# Nanobody substitutions against a viral DM2 domain-containing protein

The target is a DM2 domain-containing protein from a viral metagenome, possibly just one domain of it. The site is mostly helical, mixing nonpolar side chains with several lysines. All structures and binding outcomes here are predictions, with no affinity measurements behind them.

Target: MSQAANQQQQQEATTTSQSEVETLFQSILDDSQSLQTSYKSWCQTVKKLQKEMEKEAKKLAKQKPKRKVKQKPQKVTKAMRAFMVKNGGEDSDSYTRQVMMKAVSVYIKEKKLQNEANKKQWAKDATLTKLFGLKEEWYTFMQINGILSRIVVKSA

Starting nanobody: QVQLVESGGGLVQAGDSLRLSCAASGLTFSNLEMGWFRQAPGREREFVASITPSGSPFYGTDSVKGRFAISRDNAKNTMYLQMNSLKPEDTAVYYCAAVDVLDEDPFASYWGQGTQVTVSS

Computed backbone of the complex, before any changes:
């Protein structure tokens, strides 16, 4: 209940300090409300920060397995060597699996083979089909791991 | 909180079967491509199999394709790997992995802690 409305409503509270006191009280109450609103906003920001920290923790848990041993280059076919050179790889008779996966991924993006509705999927083309013996119409990037394992790991 | 928890590993004899499970929580399972990787001591982690959100399987090598079967049960938020005719060469830590198809990074993935599979001759 506003004290200004109850106290000195009457004519004597007339012109001067009574009205000014009521005005000052209302200003203090308004400032208190504004401060409380600001405090609530700050609490919301803290909660948002906590949520973002949880999101970052999930991102760290989402890491790929770290290699315990340096990756050894694997010998590749002449066709894979030609593919690697065309797609930004150094000319070599051997490549690490990581380098080959990157080259295939770059090729897929440059040739715009990704599915627009699901950019984790990509379509085969004549080059990739001939190189890897692809039979399916759509593949995922996770499946590049399997494609390379089927073809290049056999030299071990 | 995102968790992938593998189970079903153990010590078996050559020729035996095992079924691995990977329970996922903290994600929308129907949006996940799920996969199995394995790592033998002193070797690089290798791809075993994956399964799309719609249930299409994909296998890493012909020797795995003939003996292993990947499946998923979206109602239980669980992926499985049925491993038949196990060989000592299958001895490894088996890891569950998941990729959210809505994530922009094609290599971003979630990983489980792994379950040990040991096949004695």
């Amino acid at each position: 209940m506003s004290q200004a409305a109850n106290q000195q409503q009457q004519q004597e509270a007339t012109t001067t300090s009574q009205s000014e006191v009521e005005t000052l009280f209302q200003s203090i109450l308004d400032d208190s409300q504004s401060l409380q609103t600001s405090y609530k906003s700050w609490c919301q920001t803290v909660k948002k920060l906590q949520k973002e920290m949880e999101k970052e923790a999930k991102k760290l848990a989402k890491q790929k397995p770290k290699r315990k041993v340096k990756q050894k280059p694997q010998k590749v076919t002449k066709a894979m060597r030609a593919f690697m050179v065309k797609n930004g790889g150094e000319d070599s008779d051997s490549y690490t699996r990581q380098v080959m996966m990157k080259a295939v991924s770059v090729y897929i993006k440059e040739k715009k083979l990704q599915n627009e509705a699901n950019k984790k999927q990509w379509a085969k083309d004549a080059t990739l089909t001939k190189l890897f013996g692809l039979k399916e119409e759509w593949y995922t990037f996770m499946q590049i791991n399997g494609i390379l394992s089927r073809i290049v790991v056999k030299s071990a | 909180q995102v968790q992938l928890v593998e189970s079903g590993g153990g010590l078996v004899q050559a020729g035996d079967s095992l079924r691995l499970s990977c329970a996922a929580s903290g994600l929308t399972f129907s949006n996940l491509e799920m996969g199995w990787f394995r790592q033998a001591p002193g070797r690089e982690r290798e791809f075993v199999a994956s399964i799309t959100p719609s249930g299409s399987p994909f296998y890493g090598t012909d020797s795995v394709k003939g003996r292993f079967a990947i499946s998923r049960d979206n109602a239980k938020n669980t992926m499985y790997l049925q491993m038949n005719s196990l060989k000592p060469e299958d001895t490894a830590v088996y890891y569950c992995a998941a990729v959210d198809v809505l994530d922009e990074d094609p290599f971003a993935s979630y990983w489980g802690q792994g379950t040990q599979v040991t096949v004695s001759s």

Numbering is sequential along each chain rather than an antibody scheme. Substitutions are always in the binder, and the residues they contact are always the target's.

Initially, the binder's CDR1, CDR2 and framework cover the target's Tyr139 to Ile147, while CDR3 reaches Lys62, Met101, Lys120 and Phe141.

## CDR2 and CDR3 around the target's Met142

Engagement of the target by the variant combining Phe58 to Arg and Pro106 to Ser is predicted to wane. In CDR2, Phe58 lies against Tyr139, Gln143, Gly146 and Ile147, while Pro106 in CDR3 rests on Phe141. Both nonpolar rings give way to polar groups, which may suit these surfaces poorly, though the variant has no reliable pose to inspect.

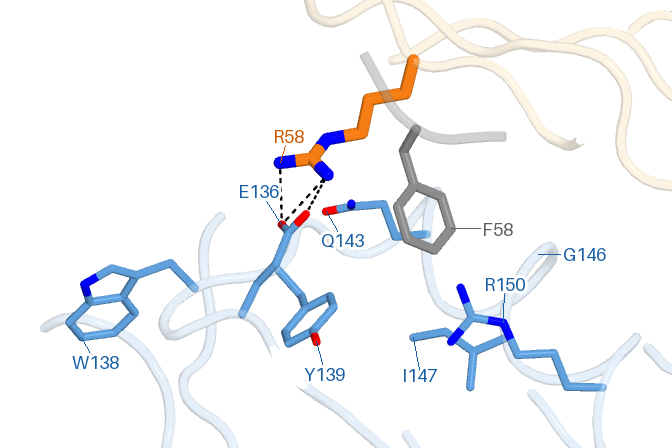
Phe58 to Arg near the target's Tyr139, Gln143 and Ile147, with the old side chain gray, the new one orange and target residues blue. Here and below, any dashes link polar atoms that lie close in one sampled model; the discussion ignores those that don't recur across predictions.

Tyr59 to Asp with Val99 to Trp is predicted to be roughly binding-neutral, and neither is kept. Tyr59 in CDR2 only grazes Arg150, and Asp finds no lasting partner. In CDR3, Trp99 keeps valine's contact with Met142 but not with Lys120, and the binder's Phe107 leaves Met101. The extra bulk brings no evident benefit.

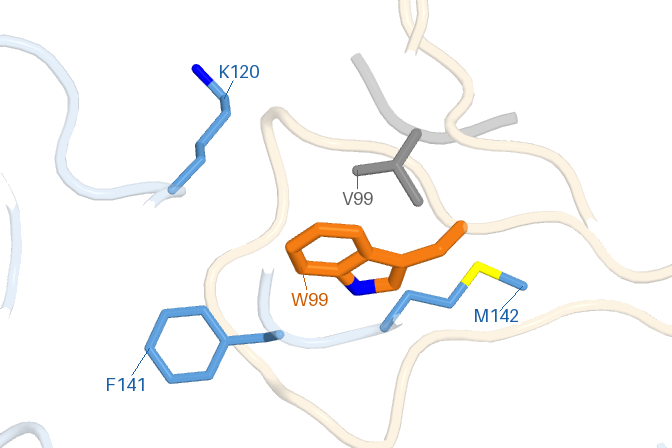
Val99 to Trp beside the target's Lys120, Phe141 and Met142.

Next come Leu102 to Asn and Phe107 to Leu, both in CDR3: predicted binding improves, and this becomes the best design so far. Position 102 has no steady partner before or after. Phe107 lies on Met101 and Ser105, whereas Leu107 settles against Phe141. A smaller, still hydrophobic side chain may fit better, although removing an apparently idle leucine could also help.

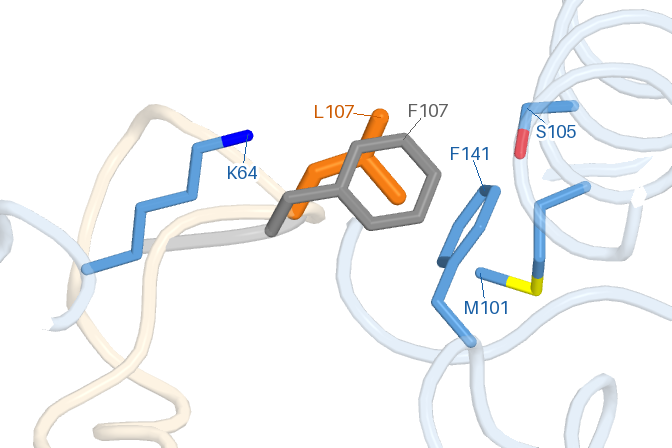
Phe107 to Leu among the target's Met101, Ser105 and Phe141.

With Glu33 to Lys and Ser109 to Ala in place, the binder is predicted to fall far short of the best design so far. Glu33 in CDR1 hydrogen-bonds to Thr140 and touches Met142, while Ser109 in CDR3 merely brushes Ala61 and Lys62. No dependable pose emerges. Lysine cannot accept that hydrogen bond, making the charge reversal the likelier cause.

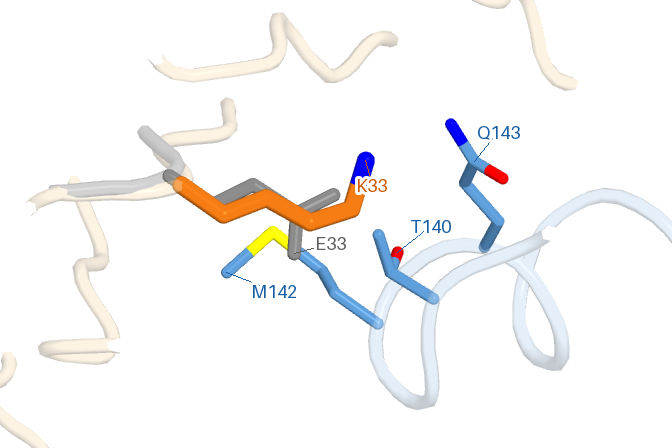
Glu33 to Lys, overlaid on the earlier pose, near the target's Thr140, Met142 and Gln143.

For the variant combining Gly35 to Ala, Phe58 to Ile, Asp100 to Val and Asp105 to Glu, predicted engagement drops sharply. Beforehand, Gly35 in CDR1 skims Met142, Phe58 covers its patch, and both CDR3 aspartates make backbone hydrogen bonds with Lys120. Isoleucine lacks the ring's flat face, but with four substitutions and an uncertain pose, the cause stays open.

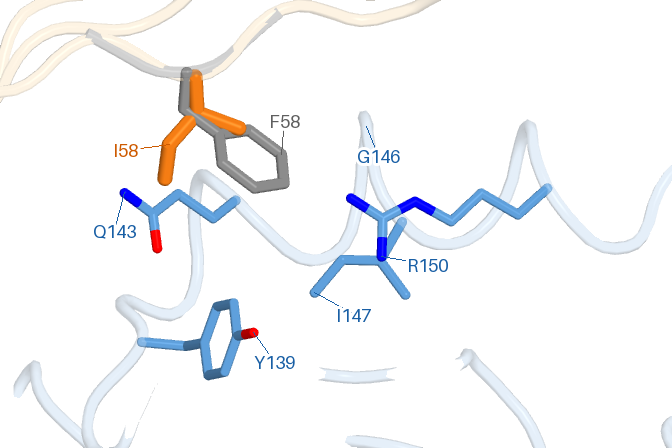
Phe58 to Ile, overlaid on the earlier pose, near the target's Tyr139, Gln143 and Ile147.

## The CDR loops near the target's Lys120 and Phe141

Asp100 to Ile with Val101 to Tyr is a predicted gain for binding, and both are carried forward. Where valine hardly reaches the target, Tyr101 hydrogen-bonds to Gln114 and lies against Lys119, Lys120 and Phe141. Tyrosine suits such a spot, offering a ring for nonpolar surfaces and a hydroxyl for a polar partner. Ile100 has no steady contact yet.

The pose also shifts. Binder residues 100 and 105 lose their backbone bonds with Lys120, and Asn31 gains one. The binder's Asp103 trades its Lys62 salt bridge for a backbone bond with Lys109, and Leu107 reaches Met101. The gain may reflect this whole rearrangement.

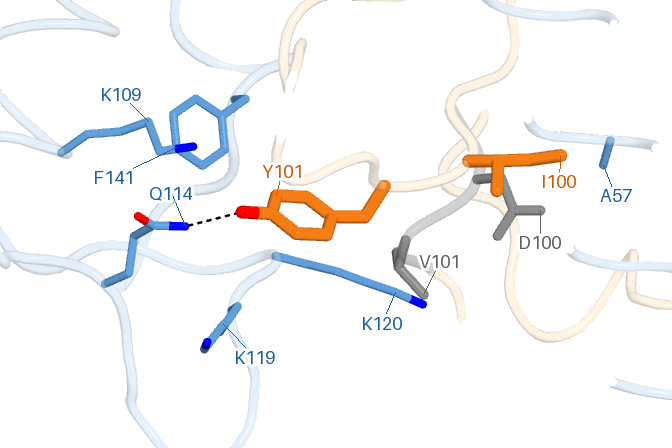
Val101 to Tyr and Asp100 to Ile, with the old binder overlaid on the new pose, near the target's Gln114, Lys119, Lys120 and Phe141.

Now consider Asn102 to Tyr and Leu107 to Ser: predicted binding worsens greatly. Position 102 still finds no partner, and Ser107 loses leucine's contacts with Met101, Ser105 and Phe141. The binder moves, breaking hydrogen bonds from its Tyr101 to Gln114 and its framework Glu44 to Lys72. Serine is probably too small and polar to anchor the loop.

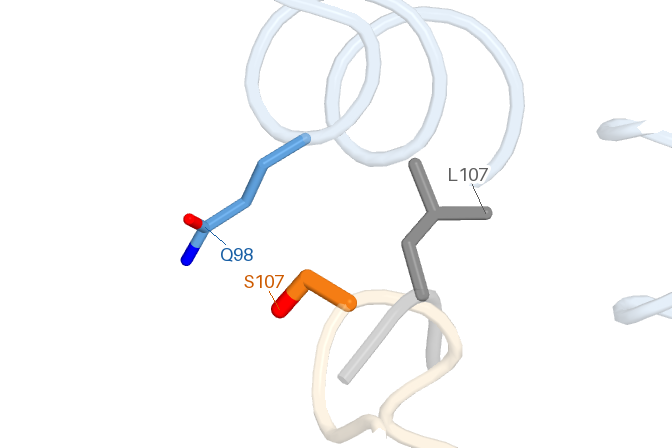
Leu107 to Ser, with the old binder overlaid on the new pose, near the target's Gln98.

With Tyr101 to Trp and Asn102 to Glu, the binder is expected to trail the best design so far by a wide margin. Its placement is uncertain. Tryptophan is larger and lacks the hydroxyl available to Gln114, which could explain this, though the new charge at 102 may contribute.

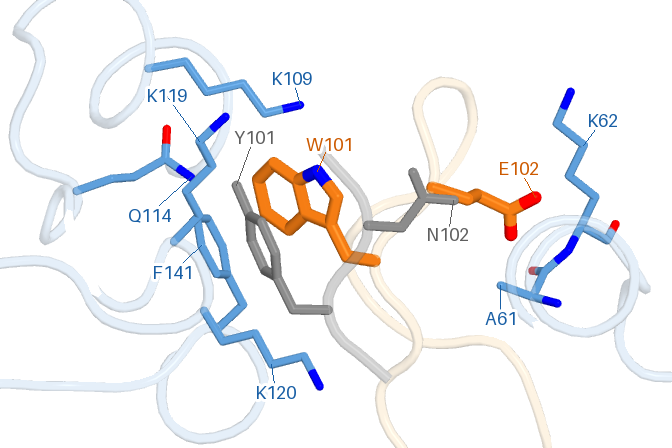
Tyr101 to Trp and Asn102 to Glu near the target's Lys109, Gln114, Lys120 and Phe141.

Engagement by the Asn31 to Gln and Phe58 to Gly variant is predicted to fall steeply, with no trustworthy pose. Asn31 in CDR1 bonds to Lys120 through backbone, which glutamine could in principle preserve. Glycine removes the entire ring covering Tyr139, Gln143, Gly146, Ile147 and Arg150, so it is the stronger suspect.

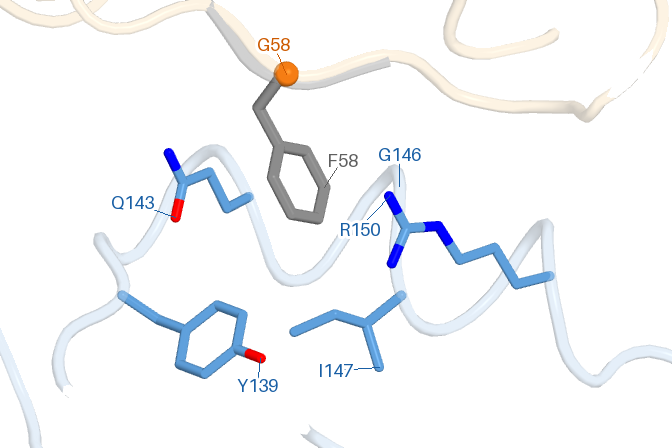
Phe58 to Gly, overlaid on the earlier pose, near the target's Tyr139, Ile147 and Arg150.

## CDR1 and CDR3, from the target's Thr140 to its Leu60

Together, Asn31 to Ser, Glu33 to Asp, Val99 to Ser and Tyr110 to Arg are a large predicted gain, giving a new best design so far. Ser31 retains the Lys120 backbone bond. Asp33 still touches Thr140 but gives up the hydrogen bond and Met142, which Ser99 now only grazes. In CDR3, Arg110 replaces tyrosine's contact with Ala61 by a hydrogen bond to Gln63.

Elsewhere, the binder's Val2 meets Leu60 and its Glu104 meets Lys58, although Phe58 leaves Arg150 and Asp103 nears the like-charged Glu54. Shorter side chains may let the binder settle against the helix carrying Leu60, but no single substitution can be credited.

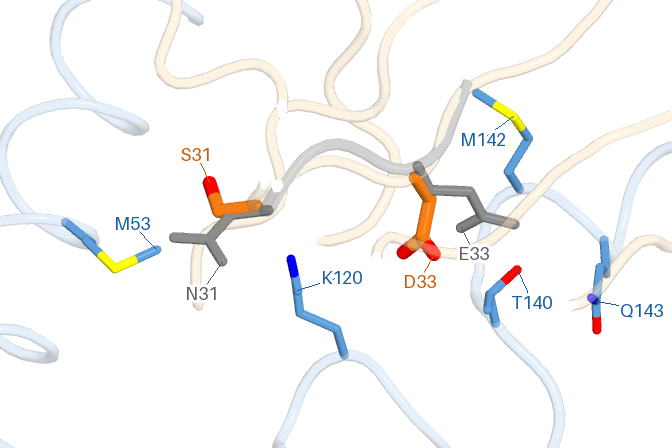
Glu33 to Asp and Asn31 to Ser near the target's Lys120, Thr140 and Met142.

Take Asp33 to Glu with Tyr101 to Val, both reversions: predicted binding is much worse. Glu33 recovers its Thr140 hydrogen bond and Met142 contact, but Val101 keeps only Lys120, losing Gln114, Lys119 and Phe141. The pose shifts, and the binder's Val2 and Ile100 leave Leu60. Regaining one hydrogen bond apparently cannot offset these losses.

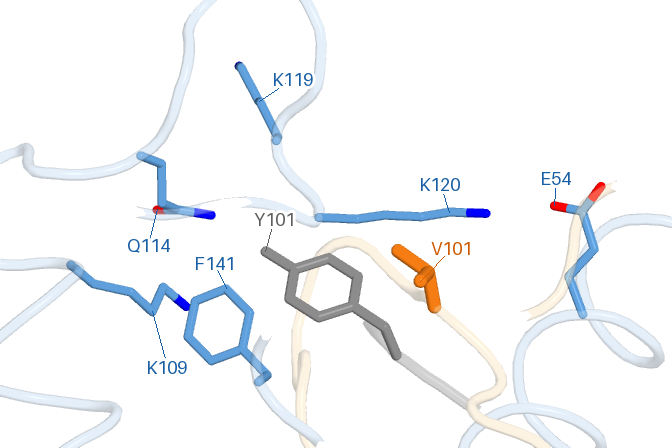
Tyr101 to Val near the target's Gln114, Lys119, Lys120 and Phe141.

With Ser99 to Val, Ile100 to Asp, Tyr101 to Val and Leu107 to Gly, the binder is predicted to do far worse than the best design so far. No convincing pose remains. Ile100, by now resting on Ala57 and Leu60, becomes charged while the anchors at 101 and 107 shrink, plausibly stripping away much of CDR3's grip.

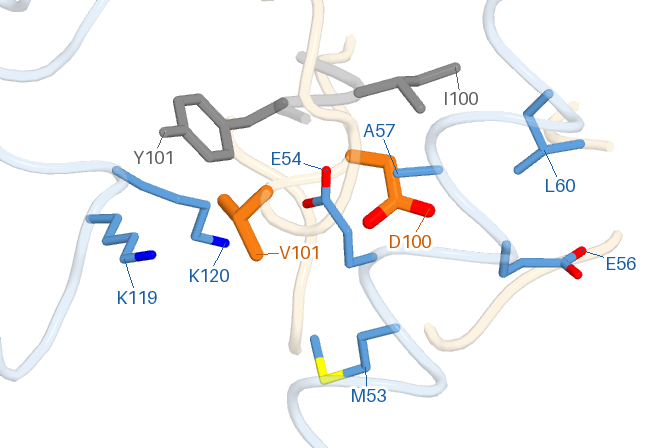
Tyr101 to Val and Ile100 to Asp, overlaid on the earlier pose, near the target's Ala57, Leu60, Lys119 and Lys120.

Engagement by the variant carrying Leu27 to Ile, Asp33 to Lys, Ser50 to Tyr and Pro53 to Gly is predicted to weaken greatly, again without a reliable pose. Leu27 in CDR1 and Pro53 in CDR2 make only glancing contacts. More likely culprits are the positive charge beside Thr140, and tyrosine crowding Met142 where CDR2's small Ser50 sits.

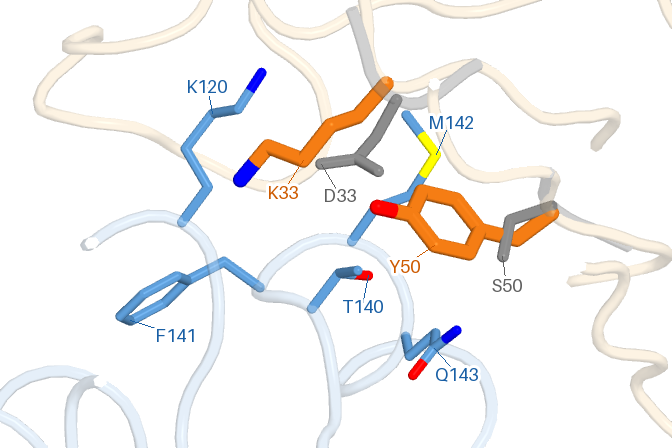
Asp33 to Lys and Ser50 to Tyr, overlaid on the earlier pose, near the target's Thr140, Met142 and Gln143.

Leu32 to Glu with Arg110 to Pro is a large predicted loss for binding. Glu32 in CDR1 turns a faint contact with Lys120 into a salt bridge. However, Pro110 gives up the Gln63 hydrogen bond and just brushes Leu60, and the binder's Glu104 leaves Lys58. Proline may distort the base of CDR3, outweighing the new charge pair.

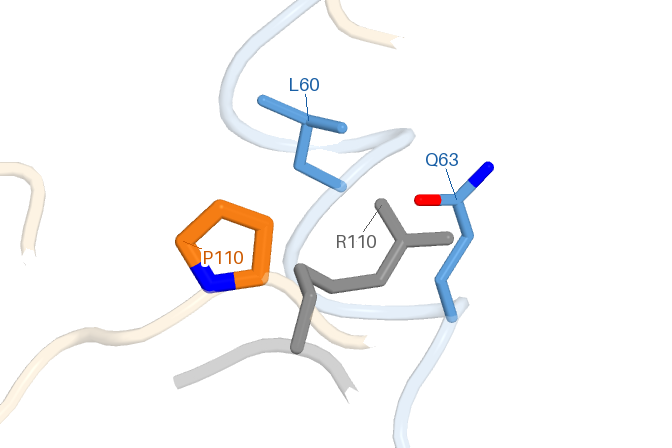
Arg110 to Pro near the target's Leu60 and Gln63.

With Ser31 to Arg and Gly35 to Pro, predicted binding worsens markedly. Arg31 loses the Lys120 backbone bond, while Pro35 presses more closely on Met142. The binder shifts: its Asp33 and Ser50 gain hydrogen bonds to Thr140 and Gln143, but its Val2 and Ile100 leave Leu60. Repulsion from Lys120 or backbone strain from proline could be responsible.

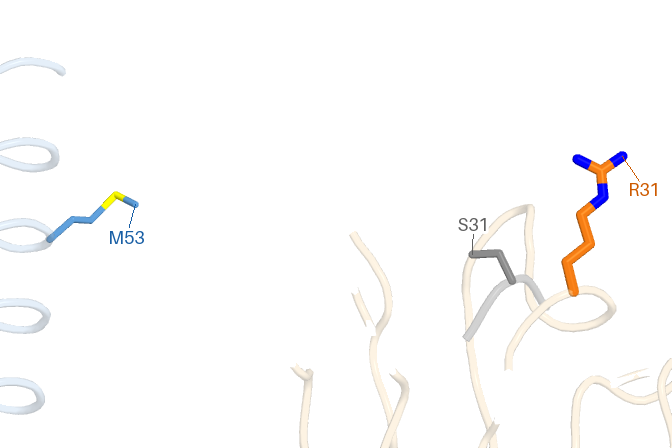
Ser31 to Arg near the target's Met53.

## The whole interface

The best design overall carries Ser31, Asp33, Ser99, Ile100, Tyr101, Asn102, Leu107 and Arg110. It is predicted to bind far better than the starting nanobody, with a confidently modelled interface.

Final nanobody: QVQLVESGGGLVQAGDSLRLSCAASGLTFSSLDMGWFRQAPGREREFVASITPSGSPFYGTDSVKGRFAISRDNAKNTMYLQMNSLKPEDTAVYYCAASIYNDEDPLASRWGQGTQVTVSS

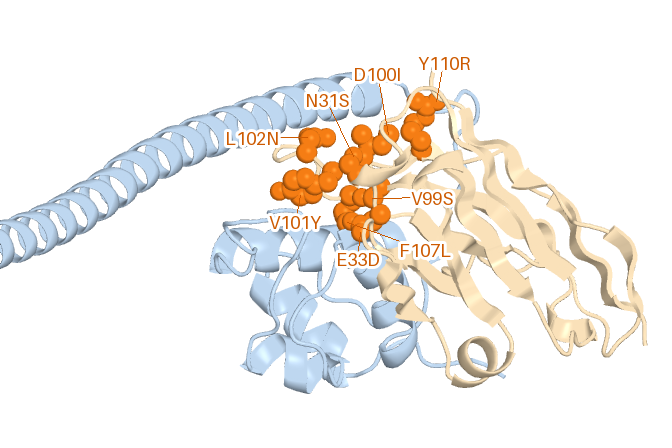
The final complex, with the target pale blue, the binder pale orange and side chains differing from the start as orange spheres.

The predictions favor a binder whose CDR3 grips around the target's Phe141, using tyrosine at 101 to reach Gln114 as well, proline at 106 and a medium hydrophobic side chain at 107. They also favor phenylalanine at 58 over the target's Tyr139 and Ile147. Against the Leu60 helix and the loop beyond, the preferred set is the binder's Val2, Ile100, Glu104 and Arg110. Binder positions 31, 35, 50 and 99 appear best kept small, with a short acid at 33.

The predictions disfavor lysine at 33, proline at 35 or 110, and small replacements at 58, 101 or 107, though each was tried only alongside other substitutions. An extra hydrogen bond or salt bridge does not appear worth losing the established contacts.